# Editing a minibinder against a DUF2442 domain protein

The target is a DUF2442 domain-containing protein from an Acidobacteriota bacterium, and the binder is a 93-residue minibinder. Everything here, structures and binding outcomes alike, is computed; the outcomes are plausible, but nobody has measured them.

Target sequence: MKSLILVTSARYISDYTLELTFSDGLKAEIDFTYWIKKYPFFKPLENIDYFKNFSLDGWTVVWENGADIAPETLYQIALQNQQLQAA

Starting binder sequence: MSEEEREKFKNAIRALSKLNGFFGFGYRAKRTLEFLEENIDKVPPEVIASALGEIGYILLINVDDEKLKEYKKEAIEALDEIFDGKFSELLNQ

Structure prediction before any mutation:
């Protein structure tokens, strides 16, 4: 079974990008533009002040309207970003 | 709560869990559905209905993929069983 991966910290970088730290120590910059442009539930995040008003709920990053993304989804993106940087 | 009411809640939980499983978001919704399924007899029925309605709305507004049409329909039907047809009326406004 996979270990439980959680988002343990988050920091605003620029535009729609946060730096996330995961429970295993991995750090990555994640661009949230995909969800913001694709899903009505994420549309309020187009407002940059709304986007910057994120929090951590003990599992993942969440915004004021309850929008969140599965920590394993964010982790897979983080791993992909790490692999691209190493290349 | 009655056995009929319990089955309506279970059906909605199953339908919303299927729909939620197609998205990479809605993690709190996923955990809430799991909690409700495991604790259905320990939570007041009105709290269950309110949670399922809110989760249902949040998930269903994001469905625009034809591949999800049947899952969307199943979820709406399950919620209408709980809300006496009023849930789908709100979505069609």
């Amino acid at each position: 079974m996979k270990s439980l991966i959680l988002v343990t910290s988050a920091r605003y970088i620029s535009d729609y990008t946060l730096e996330l730290t995961f429970s295993d120590g991995l750090k990555a910059e994640i661009d949230f533009t995909y969800w913001i442009k694709k899903y009505p539930f994420f549309k309020p995040l187009e407002n940059i002040d709304y986007f910057k008003n994120f929090s951590l709920d003990g599992w993942t990053v969440v915004w004021e309207n309850g929008a969140d993304i599965a920590p394993e989804t964010l982790y897979q993106i983080a791993l992909q970003n790490q692999q691209l940087q190493a290349a | 709560m009655s056995e009929e009411e319990r089955e309506k809640f279970k059906n909605a939980i199953r339908a919303l869990s299927k729909l939620n499983g197609f998205f990479g978001f809605g993690y709190r919704a996923k955990r809430t559905l799991e909690f409700l399924e495991e604790n259905i007899d320990k939570v007041p029925p009105e709290v269950i209905a309110s949670a399922l309605g809110e989760i249902g709305y949040i998930l269903l507004i994001n469905v625009d993929d034809e591949k999800l049409k049947e899952y969307k329909k199943e979820a709406i039907e399950a919620l209408d069983e709980i809300f006496d047809g009023k849930f789908s009326e709100l979505l069609n406004q």

The site on the target mixes aromatic residues with acidic ones. In the starting model, the binder's loop residues Phe23 and Phe25 pack against target Tyr39, and Phe25 also reaches target Phe41, Phe42 and Ile69. Between and beside them, binder Gly24 and Gly26 make backbone-to-backbone hydrogen bonds with target Ala70 and Asp68. The binder's second helix adds Tyr27, which lies on target Trp59, Ala70 and Pro71, Arg28, which forms a salt bridge with target Asp57, and Arg31, which packs on Trp59. From the third helix, Ile58 packs on target Phe41, while the side chain of Asn62 hydrogen-bonds to that residue's backbone and packs on Tyr39.

Each mutant below is built on the working design, meaning the best one so far.

## G24L + R28Y

What happens if binder Gly24 becomes leucine while Arg28, at the start of helix 2, becomes tyrosine? Predicted binding is strongly reduced, and the working design stays as it was. Gly24 had a backbone hydrogen bond with target Ala70, and Arg28 had its salt bridge with Asp57. The mutant has no reliably modelled interface to compare. One likely factor is the loss of arginine's positive charge opposite an aspartate, but the pair can't be separated.

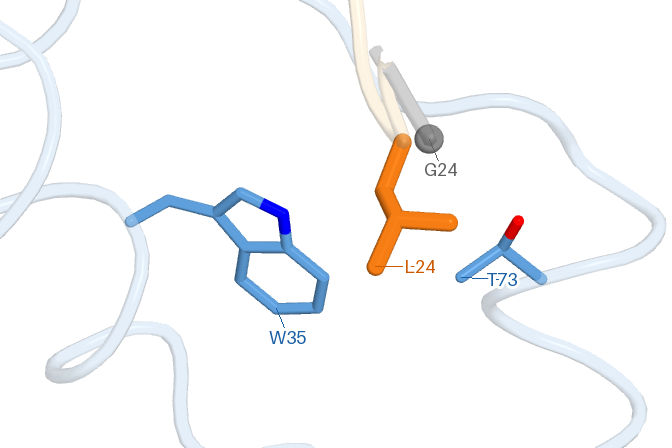
G24L beside target Trp35 and Thr73, with the old side chain in gray, the new one in orange and the target's residues in blue. Throughout, dashed lines are the polar contacts of just the one model drawn; some don't hold up in repeat predictions, and the text doesn't count them.

## K30R

Can arginine do more than lysine at position 30 of helix 2? Predicted binding is improved, and Arg30 is carried forward. Lys30 had no steady contact with the target, whereas Arg30 forms a salt bridge with target Glu72. Both side chains are positively charged, so charge alone isn't the difference; arginine's larger charged group probably suits this acidic partner better.

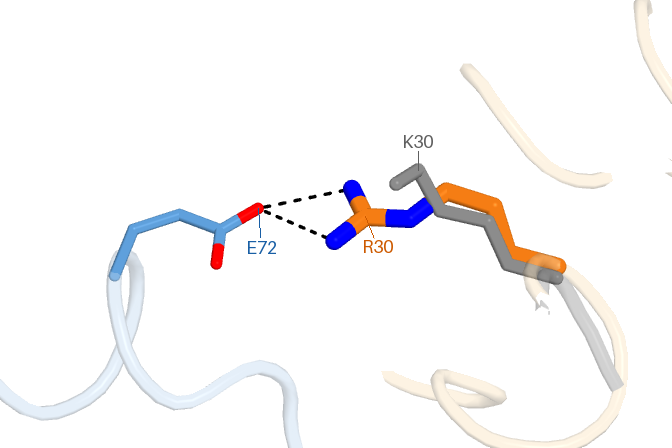
K30R near target Glu72.

## F25Y

Does the loop's Phe25 tolerate one added hydroxyl, as tyrosine? Predicted binding is strongly reduced, so phenylalanine stays. Phe25 packs on target Tyr39, Phe41, Phe42 and Ile69, a largely hydrophobic setting. The model finds no dependable placement for the mutant. As this is the only substitution, the drop belongs to it, and the likely reason is a polar group where the surroundings are greasy.

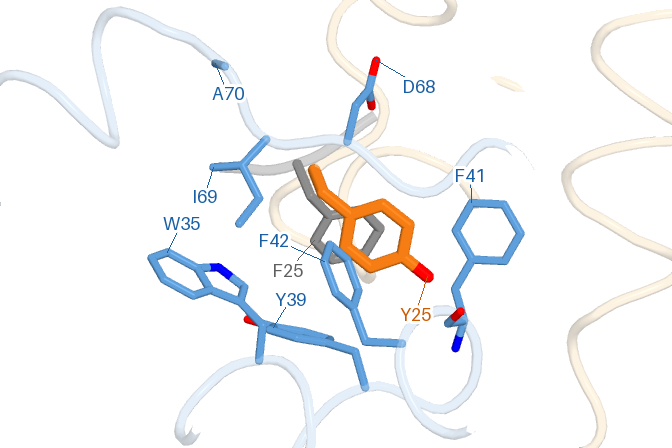
F25Y among target Tyr39, Phe41, Phe42 and Ile69.

## N62S + I76V

What if Asn62 on helix 3 shrinks to serine and Ile76 on helix 4 is trimmed to valine? Together they leave predicted binding strongly reduced, and neither is kept. Asn62 packs on target Tyr39 and its side chain hydrogen-bonds to the backbone of Phe41; Ile76 has no steady target contact. Serine is shorter and may not span the same distance, though the pair leaves that unproven.

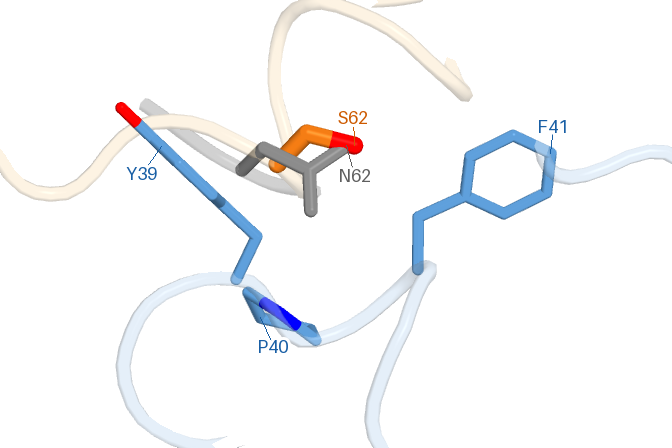
N62S near target Tyr39, Pro40 and Phe41.

## F23H + R30H

Could histidine serve at both position 23 in the loop and position 30 in helix 2? Predicted binding is strongly reduced, and the working design keeps Phe23 and Arg30. Phe23 packs on target Tyr39, and Arg30 holds the salt bridge with Glu72. With histidine at both positions, the predicted interface is no longer trustworthy. Histidine is more polar than phenylalanine and less reliably charged than arginine, so either swap could contribute.

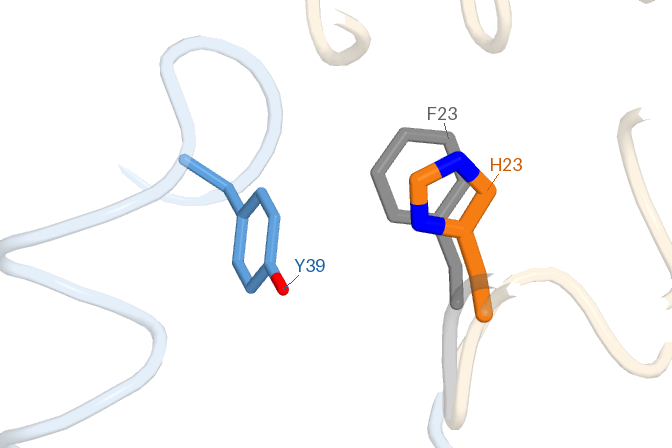
F23H facing target Tyr39.

## E37D + N62S

How does serine at position 62 fare with a different partner, Glu37 shortened to aspartate in helix 2? Again, predicted binding is strongly reduced and the working design is unchanged. Glu37 has no steady target contact and keeps its negative charge as aspartate, while Asn62 loses the same longer side chain as before. Two pairings sharing N62S point towards Asn62 mattering, but neither isolates it.

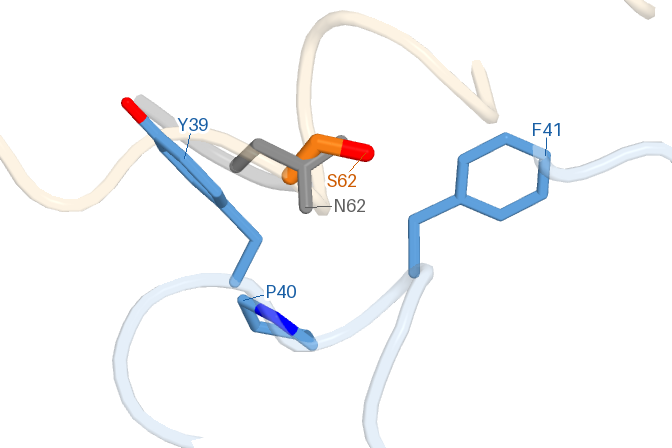
N62S laid onto the earlier design's pose, near target Tyr39, Pro40 and Phe41.

## F25Y + R31N

What does the Phe25-to-tyrosine substitution do when Arg31 on helix 2 also becomes asparagine? Predicted binding is strongly reduced, and both original residues remain. F25Y alone already had that effect, so this mutant says little about Arg31. That arginine packs on target Trp59, and asparagine is shorter, with less side chain to lay against the ring.

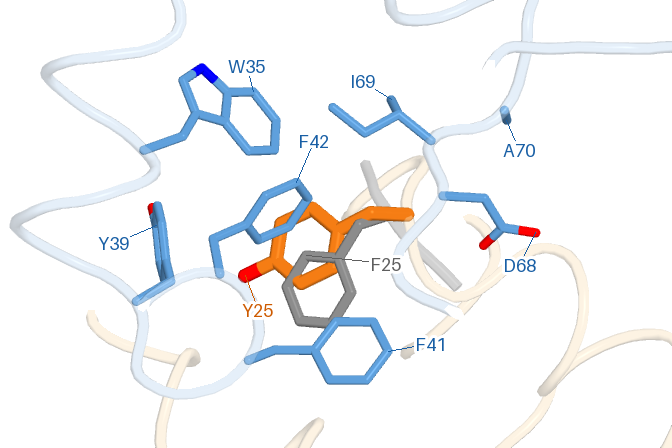
F25Y among target Tyr39, Phe41, Phe42 and Ile69.

## G24F + R31E

Can Gly24 accept a phenylalanine while Arg31 reverses its charge to glutamate? This mutant's predicted binding is strongly reduced, and the working design stands. Gly24 meets target Ala70 through its backbone, and Arg31 packs on Trp59; no confident replacement for either contact appears. A bulky ring in place of glycine may crowd the loop, but the charge reversal is an equally open suspect.

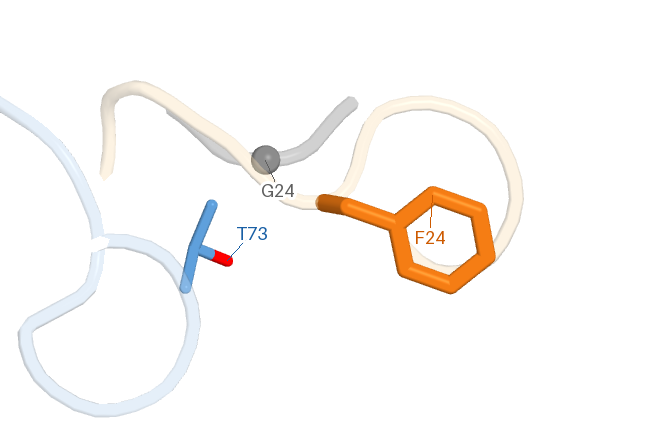
G24F near target Thr73.

## G26D + R31Q

Is there room for an aspartate at Gly26, with glutamine replacing Arg31? The answer is strongly reduced predicted binding, so neither substitution is carried forward. Gly26 bonds through its backbone to target Asp68, and Arg31 packs on Trp59. Aspartate would bring a negative charge close to another one, a plausible source of repulsion, although the loss of Arg31 is mixed in.

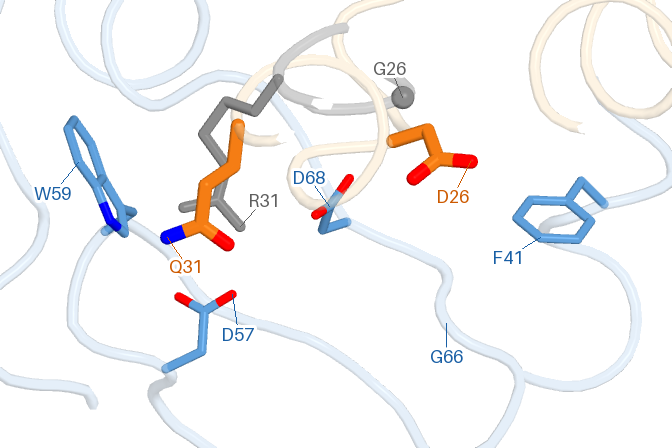
G26D and R31Q near target Phe41, Asp57, Trp59 and Asp68.

## G24Y + Y27Q

What if the loop gains an aromatic ring at Gly24 and helix 2 loses one at Tyr27, which becomes glutamine? Predicted binding is strongly reduced, and Gly24 and Tyr27 stay. Tyr27 packs on target Trp59, Ala70 and Pro71, and its backbone hydrogen-bonds to Asp68. Glutamine has no ring to offer that surface, which may be part of the problem; Tyr24 may be another. The modelled pose is too uncertain to tell.

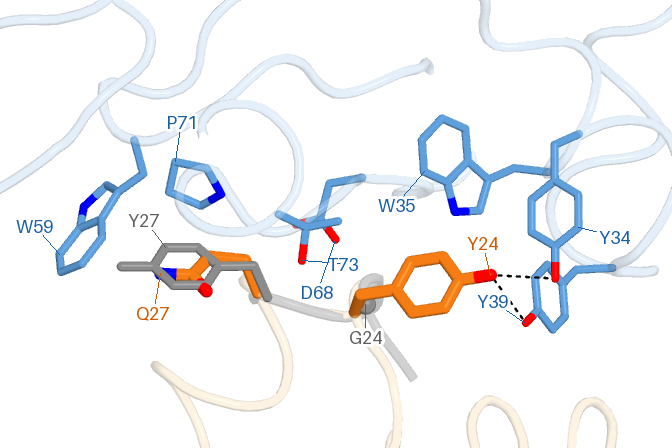
Y27Q and G24Y near target Trp59, Asp68, Pro71 and Thr73.

## Y27W

Would a larger aromatic ring at position 27 cover the target better? Predicted binding is reduced, though less severely than in the mutants with no dependable pose, and tyrosine stays. Trp27 keeps the packing on target Trp59, Ala70 and Pro71, keeps the backbone hydrogen bond to Asp68, and adds contact with Thr60. The contacts listed therefore don't explain the loss. More contact isn't automatically better.

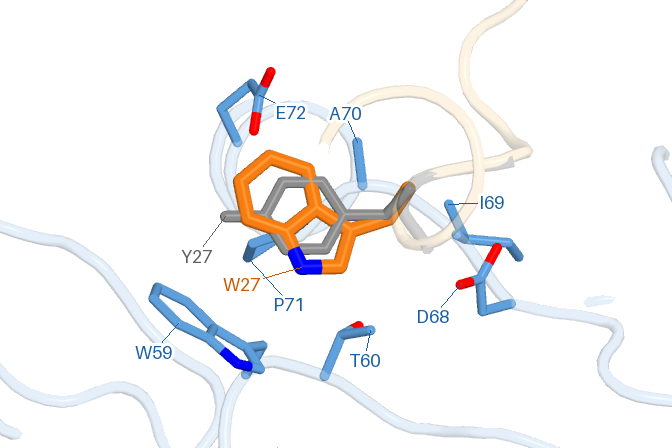
Y27W near target Trp59, Thr60, Ala70 and Pro71.

## Y27F + R31N

Can Tyr27 lose only its hydroxyl, becoming phenylalanine, while Arg31 becomes asparagine? Predicted binding is strongly reduced, and the working design holds. Phenylalanine keeps an aromatic ring for target Trp59, Ala70 and Pro71, while asparagine gives up arginine's length and charge beside Trp59. Either the missing hydroxyl or the missing arginine could matter, and without a reliable pose the two can't be told apart.

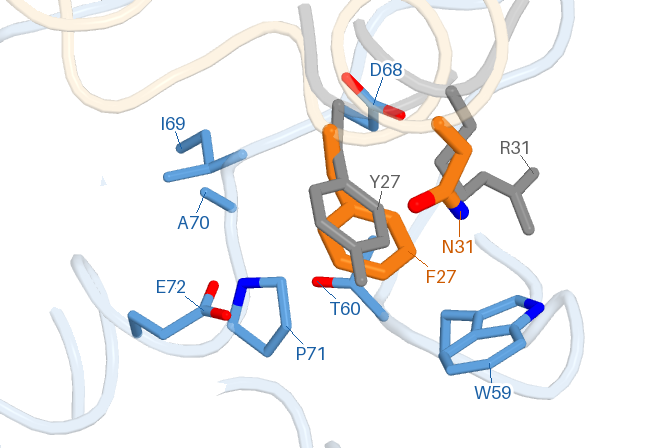
Y27F and R31N near target Trp59, Asp68, Ala70 and Pro71.

## F25H + N62F

What if the aromatic and polar roles shift, with Phe25 becoming histidine and Asn62 becoming phenylalanine? Predicted binding is strongly reduced, and both substitutions are dropped. Phe25 packs against target Tyr39, Phe41, Phe42 and Ile69; Asn62 packs on Tyr39 and hydrogen-bonds to the backbone of Phe41. Histidine is more polar than its setting seems to favor, and phenylalanine cannot make a side-chain hydrogen bond.

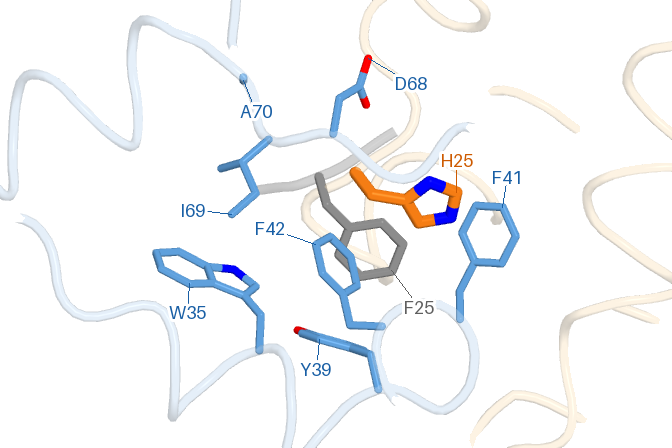
F25H among target Tyr39, Phe41, Phe42 and Ile69.

## G26Y + I61E

Can Gly26 take a tyrosine while Ile61 on helix 3 becomes glutamate? Predicted binding is improved, and both substitutions join the working design. Tyr26 keeps the glycine's backbone hydrogen bonds to target Asp68 and adds packing on Phe41. Glu61 gives up most of what Ile61 had, leaving only a slight touch on Pro40 where isoleucine packed on Pro40 and Phe41. Asn62 now packs on Phe41 too. The new aromatic contact is a likely contributor, but the pair shares the credit.

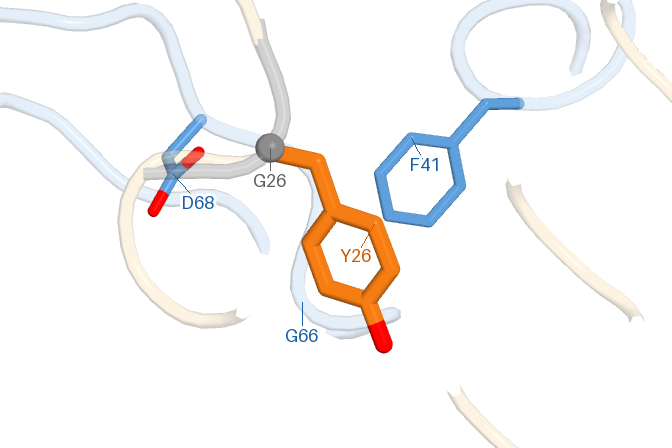
G26Y near target Phe41 and Asp68.

## R28K + D64L

What follows when Arg28 becomes lysine and Asp64, in a loop after helix 3, becomes leucine? Predicted binding is improved again, and both are carried forward. In the working design, position 28 meets target Asp68 through its backbone, and Lys28 still does. Asp64 had a salt bridge with target Lys38; Leu64 instead packs on Lys38 and Tyr39. The hydrophobic contact may outweigh the lost charge pair, though R28K isn't ruled out as a contributor.

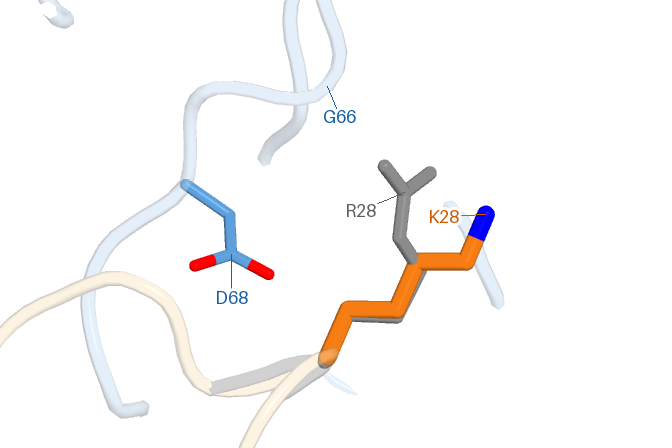
R28K near target Asp68.

## Y27L + R31K

Would leucine at position 27 and lysine at position 31 be adequate stand-ins? Predicted binding is reduced, and Tyr27 and Arg31 remain. Leu27 keeps its packing on target Trp59 and the backbone bond to Asp68 but loses Ala70 and Pro71. Lys31 still packs on Trp59, yet drops the salt bridge that Arg31 now makes with Asp57. The smaller contact surface and the lost charge pair both fit the result.

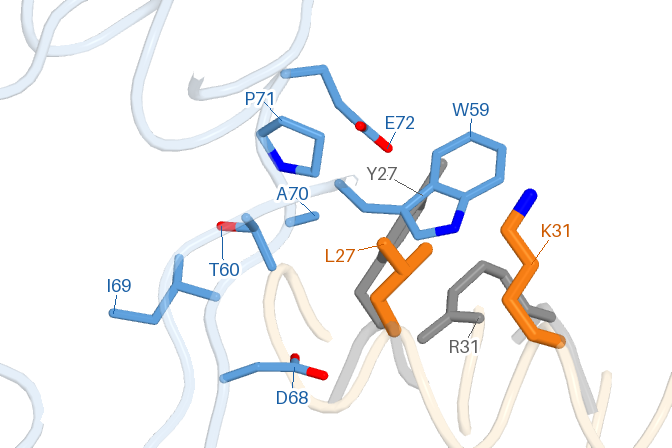
Y27L and R31K near target Trp59, Asp68, Ala70 and Pro71.

## Y27M

Can a flexible, unbranched methionine replace Tyr27 by itself? Predicted binding is strongly reduced, and tyrosine stays. Met27 packs on target Asp68, Ala70 and Pro71 and keeps its backbone bond to Asp68, but loses Trp59. Nearby, Gly24 loses a backbone hydrogen bond to Thr73, and Tyr26 and Lys28 each lose one with Asp68. Without an aromatic ring, the residue is probably a poorer match for Trp59.

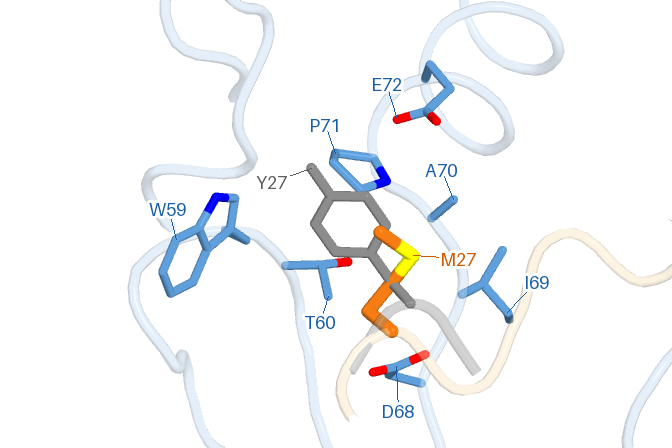
Y27M near target Trp59, Asp68, Ala70 and Pro71.

## The design that results

The overall best is the working design after R28K + D64L. It carries K30R, G26Y, I61E, R28K and D64L, and its predicted binding is greatly improved over the start.

Final binder sequence: MSEEEREKFKNAIRALSKLNGFFGFYYKARRTLEFLEENIDKVPPEVIASALGEIGYILLENVLDEKLKEYKKEAIEALDEIFDGKFSELLNQ

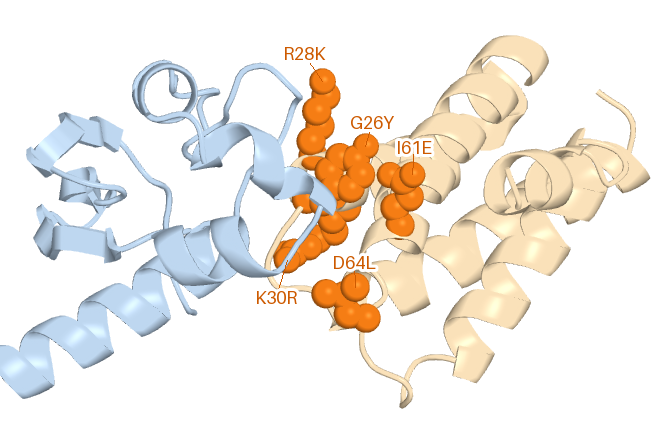
The whole final complex, with the target in pale blue, the binder in pale orange and the side chains that differ from the start as orange spheres.

## What this target wants from a binder

The predictions favor a hydrophobic aromatic core. Phenylalanine at position 25 has the clearest support, since tyrosine alone is strongly unfavorable against Tyr39, Phe41, Phe42 and Ile69. Tyrosine is the best residue tried at position 27: tryptophan and methionine each lose ground alone, and phenylalanine, leucine and glutamine do so in pairs.

Around that core, the predictions favor positive charge facing the target's acidic residues. Arginine at 30 pairs with Glu72, and arginine at 31 pairs with Asp57 while packing on Trp59. The case for Arg31 is weaker, because every replacement there came with another substitution.

Glycine at 24 and asparagine at 62 look worth keeping, with the same caution. Position 26 accepts tyrosine, at least alongside I61E, but not aspartate alongside R31Q. Leucine at 64 looks useful next to Tyr39, though it arrived with R28K.

What to avoid, on these predictions, is polarity at position 25, the loss of tyrosine at 27 and, more tentatively, added negative charge near Asp57 and Asp68.